Substitutions in a minibinder against a fibronectin type-III domain-containing protein

The starting design is a 79-residue, three-helix minibinder that sits mainly against loops of its target, a fibronectin type-III domain-containing protein from Desulfobacterales. All structures and binding outcomes here are computed, not measured.

Target sequence: MNINFKSFVVGFVALMWLSASAYAGSLATPELDAPKDKAKNQVLTTVLKWKPVPGAKGYRVFVSASDAIKNLVPGAACKDCFVDEKTDKPTYQIPPKRLKKDIPYFWTVRAVSGTEEGPVAPVRSYTMASTFFMDMD

Starting design: DEILLPVIKSAESVLINFKIVKKSNLSKKEKKELFKSLIKILNFLKKILEIEKKLDPDEMDEFVIKSTQELINHIKKKI

Predicted starting complex, target first:
Amino acid sequence: MNINFKSFVVGFVALMWLSASAYAGSLATPELDAPKDKAKNQVLTTVLKWKPVPGAKGYRVFVSASDAIKNLVPGAACKDCFVDEKTDKPTYQIPPKRLKKDIPYFWTVRAVSGTEEGPVAPVRSYTMASTFFMDMD
Amino acid sequence: DEILLPVIKSAESVLINFKIVKKSNLSKKEKKELFKSLIKILNFLKKILEIEKKLDPDEMDEFVIKSTQELINHIKKKI
Repeated sequence: MNINFKSFVVGFVALMWLSASAYAGSLATPELDAPKDKAKNQVLTTVLKWKPVPGAKGYRVFVSASDAIKNLVPGAACKDCFVDEKTDKPTYQIPPKRLKKDIPYFWTVRAVSGTEEGPVAPVRSYTMASTFFMDMD
Repeated sequence: DEILLPVIKSAESVLINFKIVKKSNLSKKEKKELFKSLIKILNFLKKILEIEKKLDPDEMDEFVIKSTQELINHIKKKI
């Protein structure tokens, strides 16, 4: 009798289902990746990057001239932002014409799944280079 | 329409190729001809940028045009 094999198969299947259920839990705060906080001399094509959030179907990205975006609660829109947009990827390319020269940019992200929104990440800032093509050599 | 971003990325690719050609084992003559070709590409990109500026004016258009010209001037100095 192969009782140990049947018990193993049932246990393995249960583990797969438990893992899937745990993975679909509440939306965590995203871990921001790039640019690093207070990064300087960033290029106009800088891509905002963060680690994927388990259970997220997408993300909501905010970019502003003000760090007041740190106070955004889940579900809140940002009226004064240059960017308040959704993406299905853990990256976001800011359209160049949303940017202004000579200011710091503050940005954050929250995970989204349907109508559920998680907390915003700790706000990061960066500044753009004074010329677009730094390090031409 | 978002023409500006693809053009910017194309100019970045020219800069990458400039660095590759500069560090290569190619002859001085071959490098010079490739640098001239890169400058022709950047001049073409500037024409697209000028059209984009006319269609949808913004301060970023001027910044990108100025920066592209600075790259052209930089490559010319290496010829």

The binder's first and third helices cover a hydrophobic surface formed by target L44, P96, F132, F133 and M136. On one side, binder E52, D56 and D61 form salt bridges with target K97. On the other, binder K22 and H74 meet target D137. Each variant is made from the best design so far and compared with it.

1. What is M60Q+H74F predicted to do to binding? Result: It weakens binding greatly, and no reliable bound structure emerges. In the starting design, binder M60 lies against target L44, L99, K100 and K101, while binder H74 touches target M136 and hydrogen-bonds to D137. Glutamine makes the first site polar and phenylalanine cannot form the hydrogen bond, so either could be responsible.

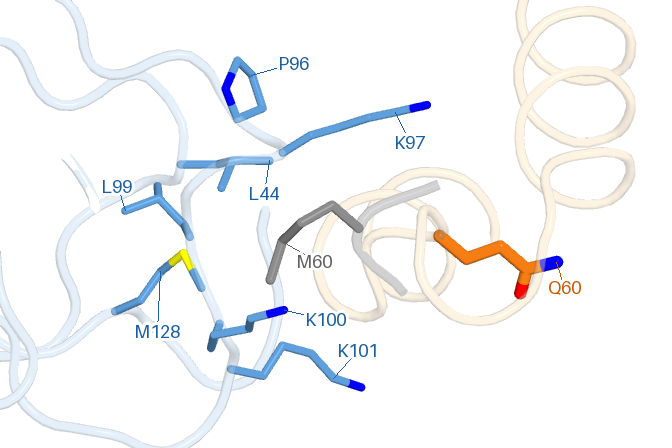
M60Q overlaid on the earlier pose near target L44, L99, K100 and K101, with the old side chain gray, the new one orange and target residues blue. In every panel, a dashed line is a polar contact in that particular model; the discussion ignores those that don't recur across predictions.

2. How does I8A+E52D change modelled binding? Result: It boosts binding, and both substitutions are kept. In the first helix, I8 touches target L44, T45, P96 and F132, whereas A8 touches only F132. In the second, D52 preserves the salt bridge to target K97. Binder D1 also gains contacts with target P95, P96 and the K97 backbone. A smaller residue 8 may let the helix settle differently, but this pair cannot separate the two effects.

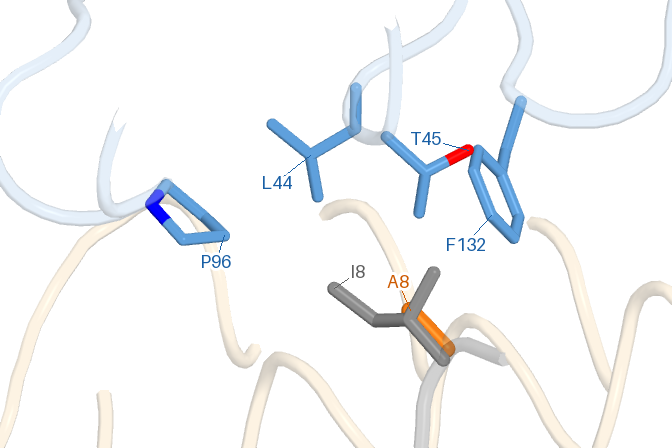
I8A beside target L44, T45, P96 and F132.

3. Can the A11S variant out-bind the best design so far in the prediction? Result: No, it roughly ties, and A11 stays. Both alanine and serine rest against target F133 from the first helix. Serine seems small enough to fit, but its hydroxyl finds no hydrogen-bond partner on the target.

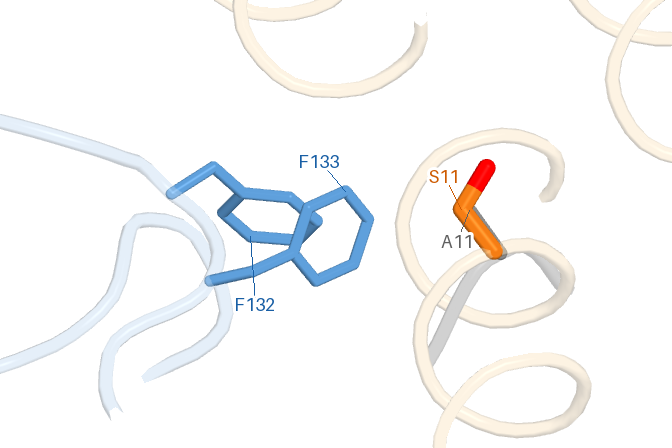
A11S beside target F132 and F133.

4. Is L4F a predicted stronger binder, a weaker binder or no change? Result: A stronger binder, and F4 is carried forward. Near the start of the first helix, the ring retains leucine's contacts with target P96 and K97 and also reaches L44. Binder V64 now meets target F132, while binder S67 loses its hydrogen bond to that residue's backbone. Fuller hydrophobic packing probably outweighs the lost bond.

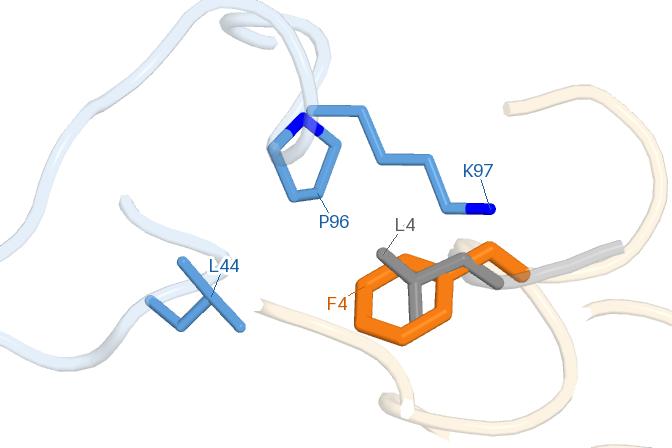
L4F beside target L44, P96 and K97.

5. Is A11K expected to improve on the best design so far? Result: No, it is a large step backward, with no dependable binding pose. Binder A11 sits against target F133. Since serine is tolerated here, the likely problem is that a long, charged lysine cannot be accommodated against the aromatic surface.

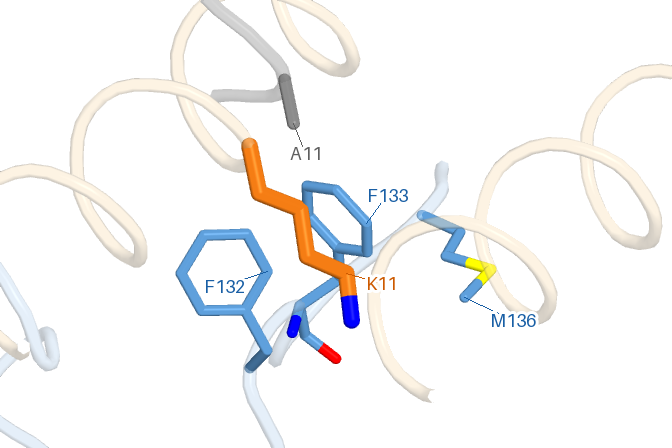
A11K overlaid on the earlier pose near target F132, F133 and M136.

6. With L5M+D58A as the only difference from the best design so far, would predicted binding remain the same? Result: No, it would fall sharply. In the first helix, M5 keeps leucine's contacts with target Q93 and P96 but loses T45. In the binder's loop, A58 still touches target K97 but removes a negative charge from a basic neighborhood. Binder E12 and F63 also lose packing, and binder E59 loses a hydrogen bond to the target K101 backbone. Neither substitution can be blamed alone.

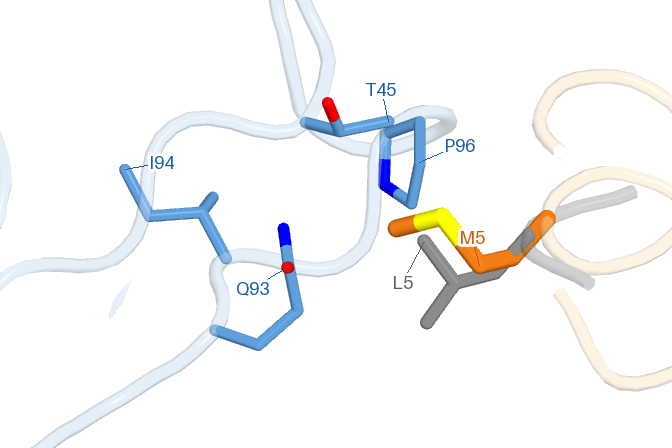
L5M beside target T45, Q93 and P96.

7. What does F4Y+D52G do to computed binding? Result: It weakens binding severely, leaving no trustworthy model of the complex. Tyrosine adds a hydroxyl to the ring that lies against target L44, P96 and K97. Glycine removes the salt bridge from binder position 52 to target K97 and may loosen the second helix. Either or both could explain the loss.

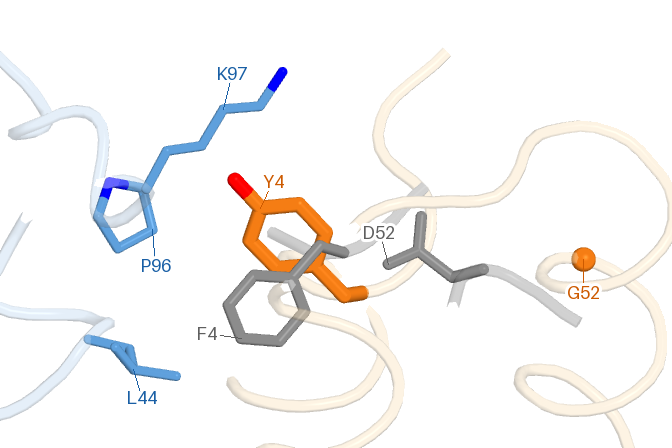
F4Y+D52G beside target L44, P96 and K97.

8. Briefly, how is H74L predicted to change binding? Result: It erodes binding. Leucine maintains the third helix's contact with target M136 but cannot replace histidine's hydrogen bond to D137. Binder L15 and K19 also slip away from target M136, and K19 from D137. The polar link appears to help hold this end of the interface together.

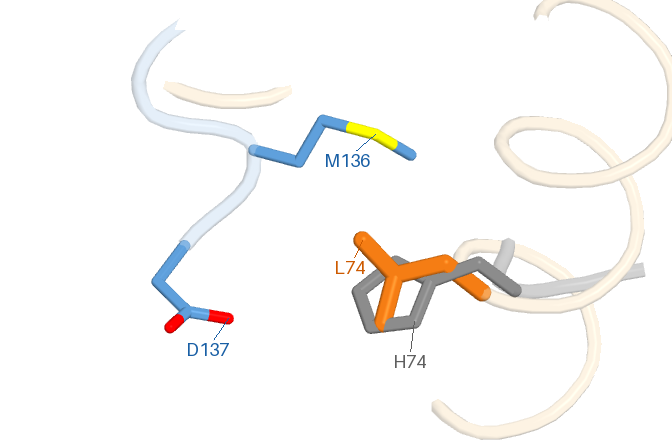
H74L beside target M136 and D137.

9. Can S67G out-bind the best design so far in the model? Result: Yes, by a wide margin, and G67 is kept. In the third helix, S67 presses against target F132 and F133, whereas glycine only grazes them. Binder F63 gains target M128, and binder A11 loses target F133. Glycine usually destabilizes helices, but here removing a hydroxyl that no longer bonds to the target may give the rings room. The contacts alone do not explain so large a gain.

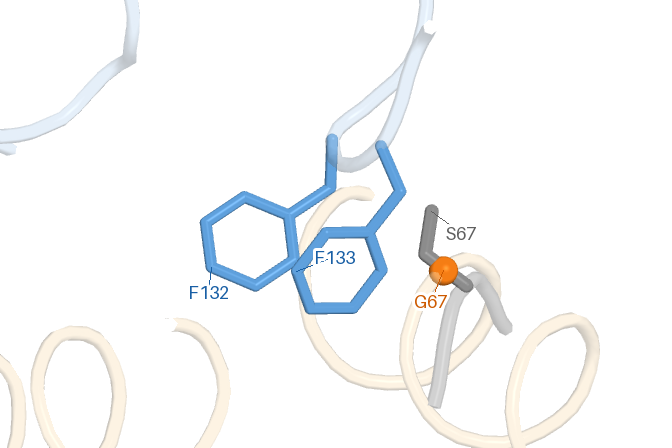
S67G beside target F132 and F133.

10. Does T68N sort as a stronger binder, a weaker binder or no change in the prediction? Result: No change, and T68 stays. From the third helix, threonine only brushes target F133, and asparagine brushes F132 and F133. Exchanging polar residues at such a peripheral site seems to matter little.

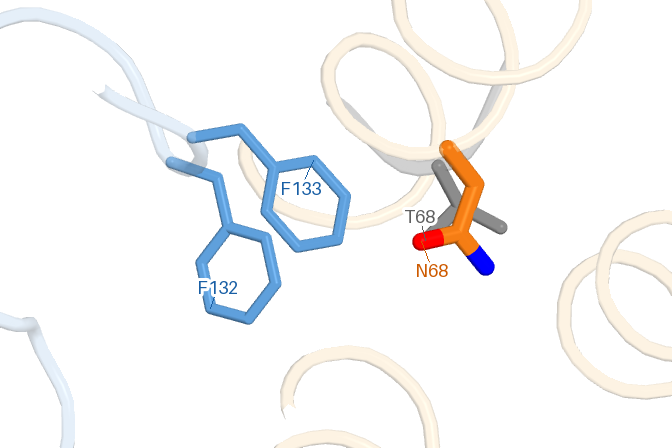
T68N beside target F132 and F133.

11. Is H74S+K78R a predicted improvement over the best design so far? Result: No, it is a step backward. S74 still touches target M136, but histidine's hydrogen bond to D137 is gone. At the end of the third helix, K78 forms a salt bridge with target D137, while R78 finds no lasting partner. Binder K22 trades its own salt bridge to D137 for backbone hydrogen bonds. Weaker anchoring of this aspartate is a plausible cause, consistent with H74L, though the shares of the two substitutions are unknown.

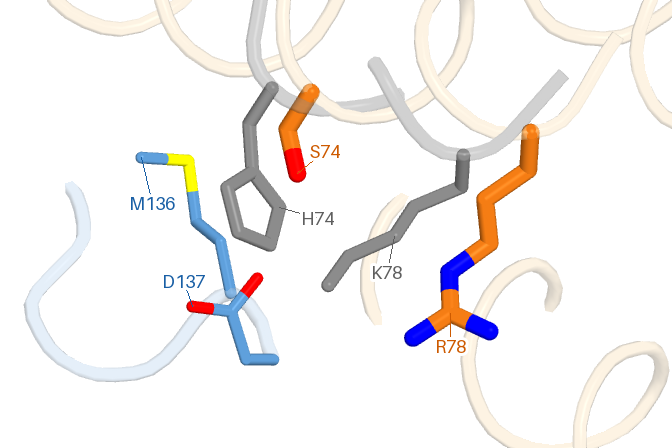
H74S+K78R beside target M136 and D137.

12. If V64M were the only difference from the best design so far, would modelled binding stay the same? Result: No, it would drop greatly. In the third helix, V64 rests on target F132. Methionine keeps that contact and reaches target L44, but binder F4 loses L44, and binder K9 loses target T45 and its hydrogen bond to Q93. The longer side chain may crowd out better contacts.

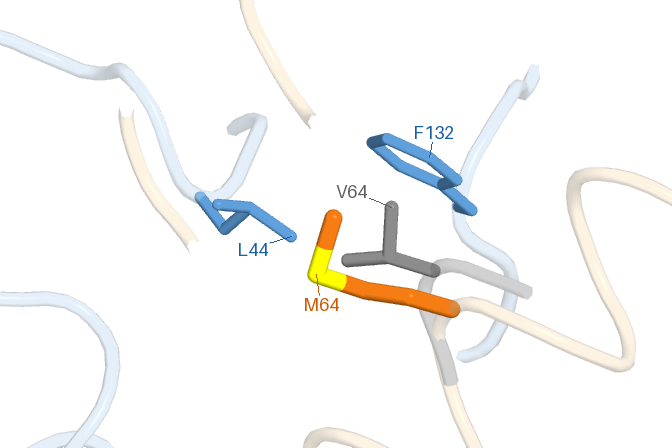
V64M beside target L44 and F132.

13. What is L71Q expected to do to binding? Result: It weakens binding markedly. Both leucine and glutamine reach from the third helix to target F133 and M136, and contacts elsewhere shift only modestly. The likely cost is chemical: a polar amide gives up water to lie on a nonpolar patch, with no hydrogen bond to the target in return.

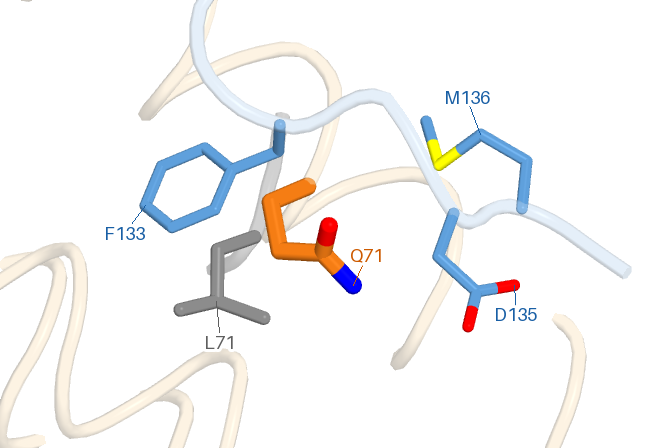
L71Q beside target F133, D135 and M136.

14. In short, how does V64W change predicted binding? Result: It erodes binding heavily. Tryptophan touches target L44 but gives up valine's contact with F132, which binder E12 also stops touching. Binder E59 exchanges its hold on target K101 for a salt bridge with K100. Together with V64M, this suggests that position 64 has little room for a larger side chain.

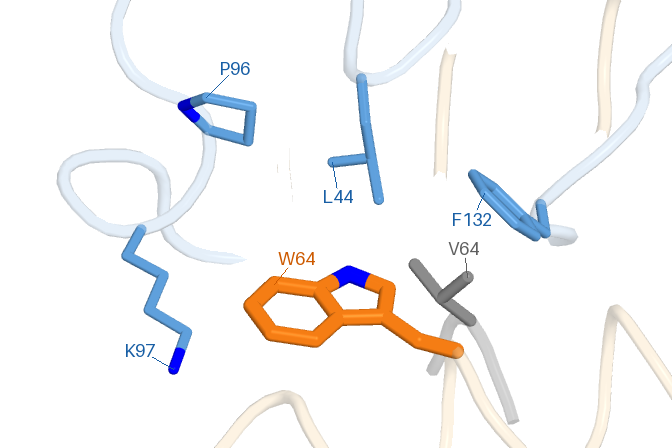
V64W beside target L44, P96, K97 and F132.

15. Can D52E, which restores the starting residue, out-bind the best design so far in the prediction? Result: No, it is about level, and D52 stays. Either acid forms the salt bridge with target K97, so length seems unimportant here. This points to I8A as the likelier source of the gain in variant 2, although the surrounding design has since changed.

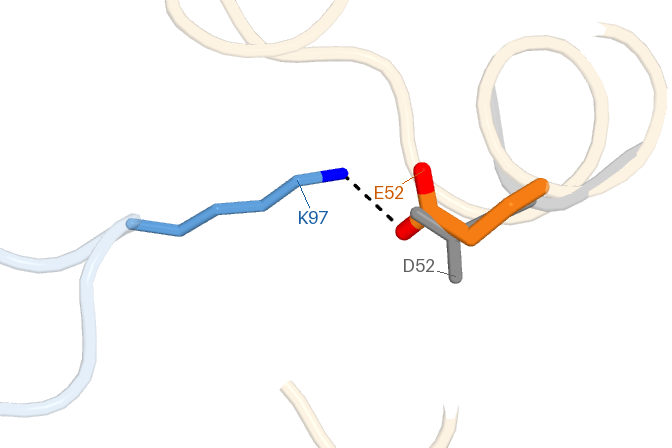
D52E beside target K97.

16. Where does D58E fall in the model: stronger binder, weaker binder or no change? Result: Stronger binder, and E58 is kept. From the binder's loop, D58 only rests against target K97. The longer glutamate retains that contact and forms salt bridges with target R98 and K100. Binder D56 also switches its salt bridge from K97 to R98. The extra reach probably lets the acidic loop engage more of this basic stretch.

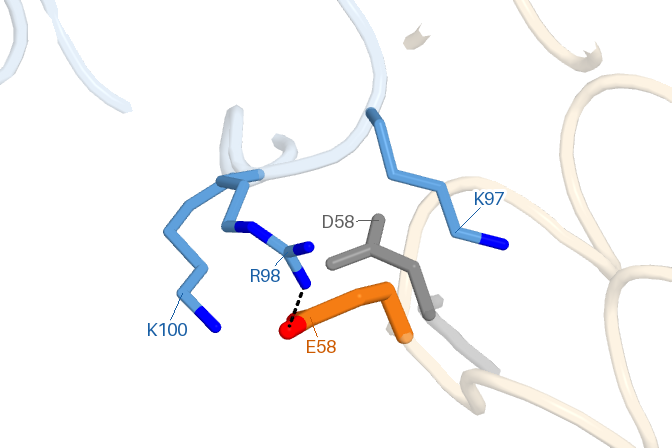
D58E beside target K97, R98 and K100.

17. Is E59I+K78Q computed to improve on the best design so far? Result: No, it is a major step backward. At the start of the third helix, E59 lies against target K100 and K101 and hydrogen-bonds to the K101 backbone, whereas isoleucine only skims target L99. Q78 gives up lysine's salt bridge with target D137, and binder D56 loses its bridge to target R98. Polar contacts suffer at both ends of the helix, so the loss cannot be assigned to one substitution.

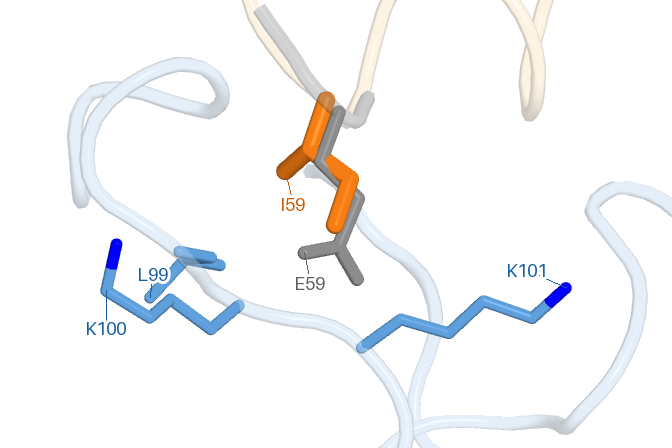
E59I beside target L99, K100 and K101.

The best design overall carries L4F+I8A+E52D+D58E+S67G. It is predicted to bind far better than the starting design, and its interface is modelled with confidence.

Final design: DEIFLPVAKSAESVLINFKIVKKSNLSKKEKKELFKSLIKILNFLKKILEIDKKLDPEEMDEFVIKGTQELINHIKKKI

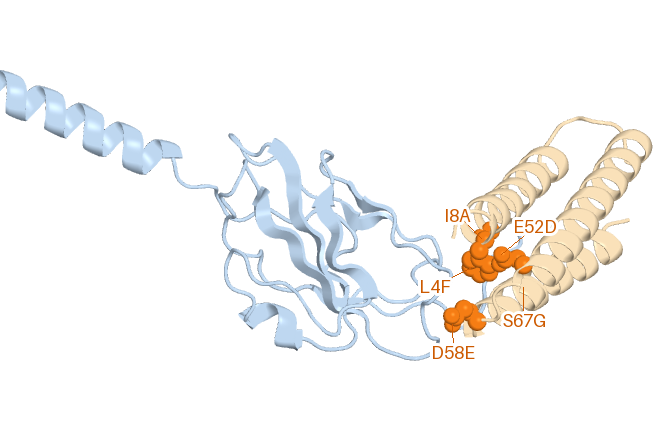
The whole final complex, with the target pale blue, the binder pale orange and side chains that differ from the start as orange spheres.

For this target, the predictions favor a closely fitted hydrophobic center with charged flanks. In the center, they favor phenylalanine at binder position 4 against target L44 and P96, and leucine at 71 against target F133 and M136. Binder L5, L15, M60 and F63 complete the packing, though none is tested alone. Facing target F132 and F133, compact residues fare best: alanine at 8, alanine or serine at 11, valine at 64 and glycine at 67.

Along the target's basic stretch from K97 to K101, the predictions favor acidic binder residues: either acid at 52 and glutamate at 58, alongside D56, E59 and D61. Around target D137, they favor keeping binder H74 as a hydrogen-bond partner, supported by K22 and K78. They argue against lysine at 11, bulk at 64, a polar amide at 71, and combinations that strip charges or hydrogen bonds from the flanks.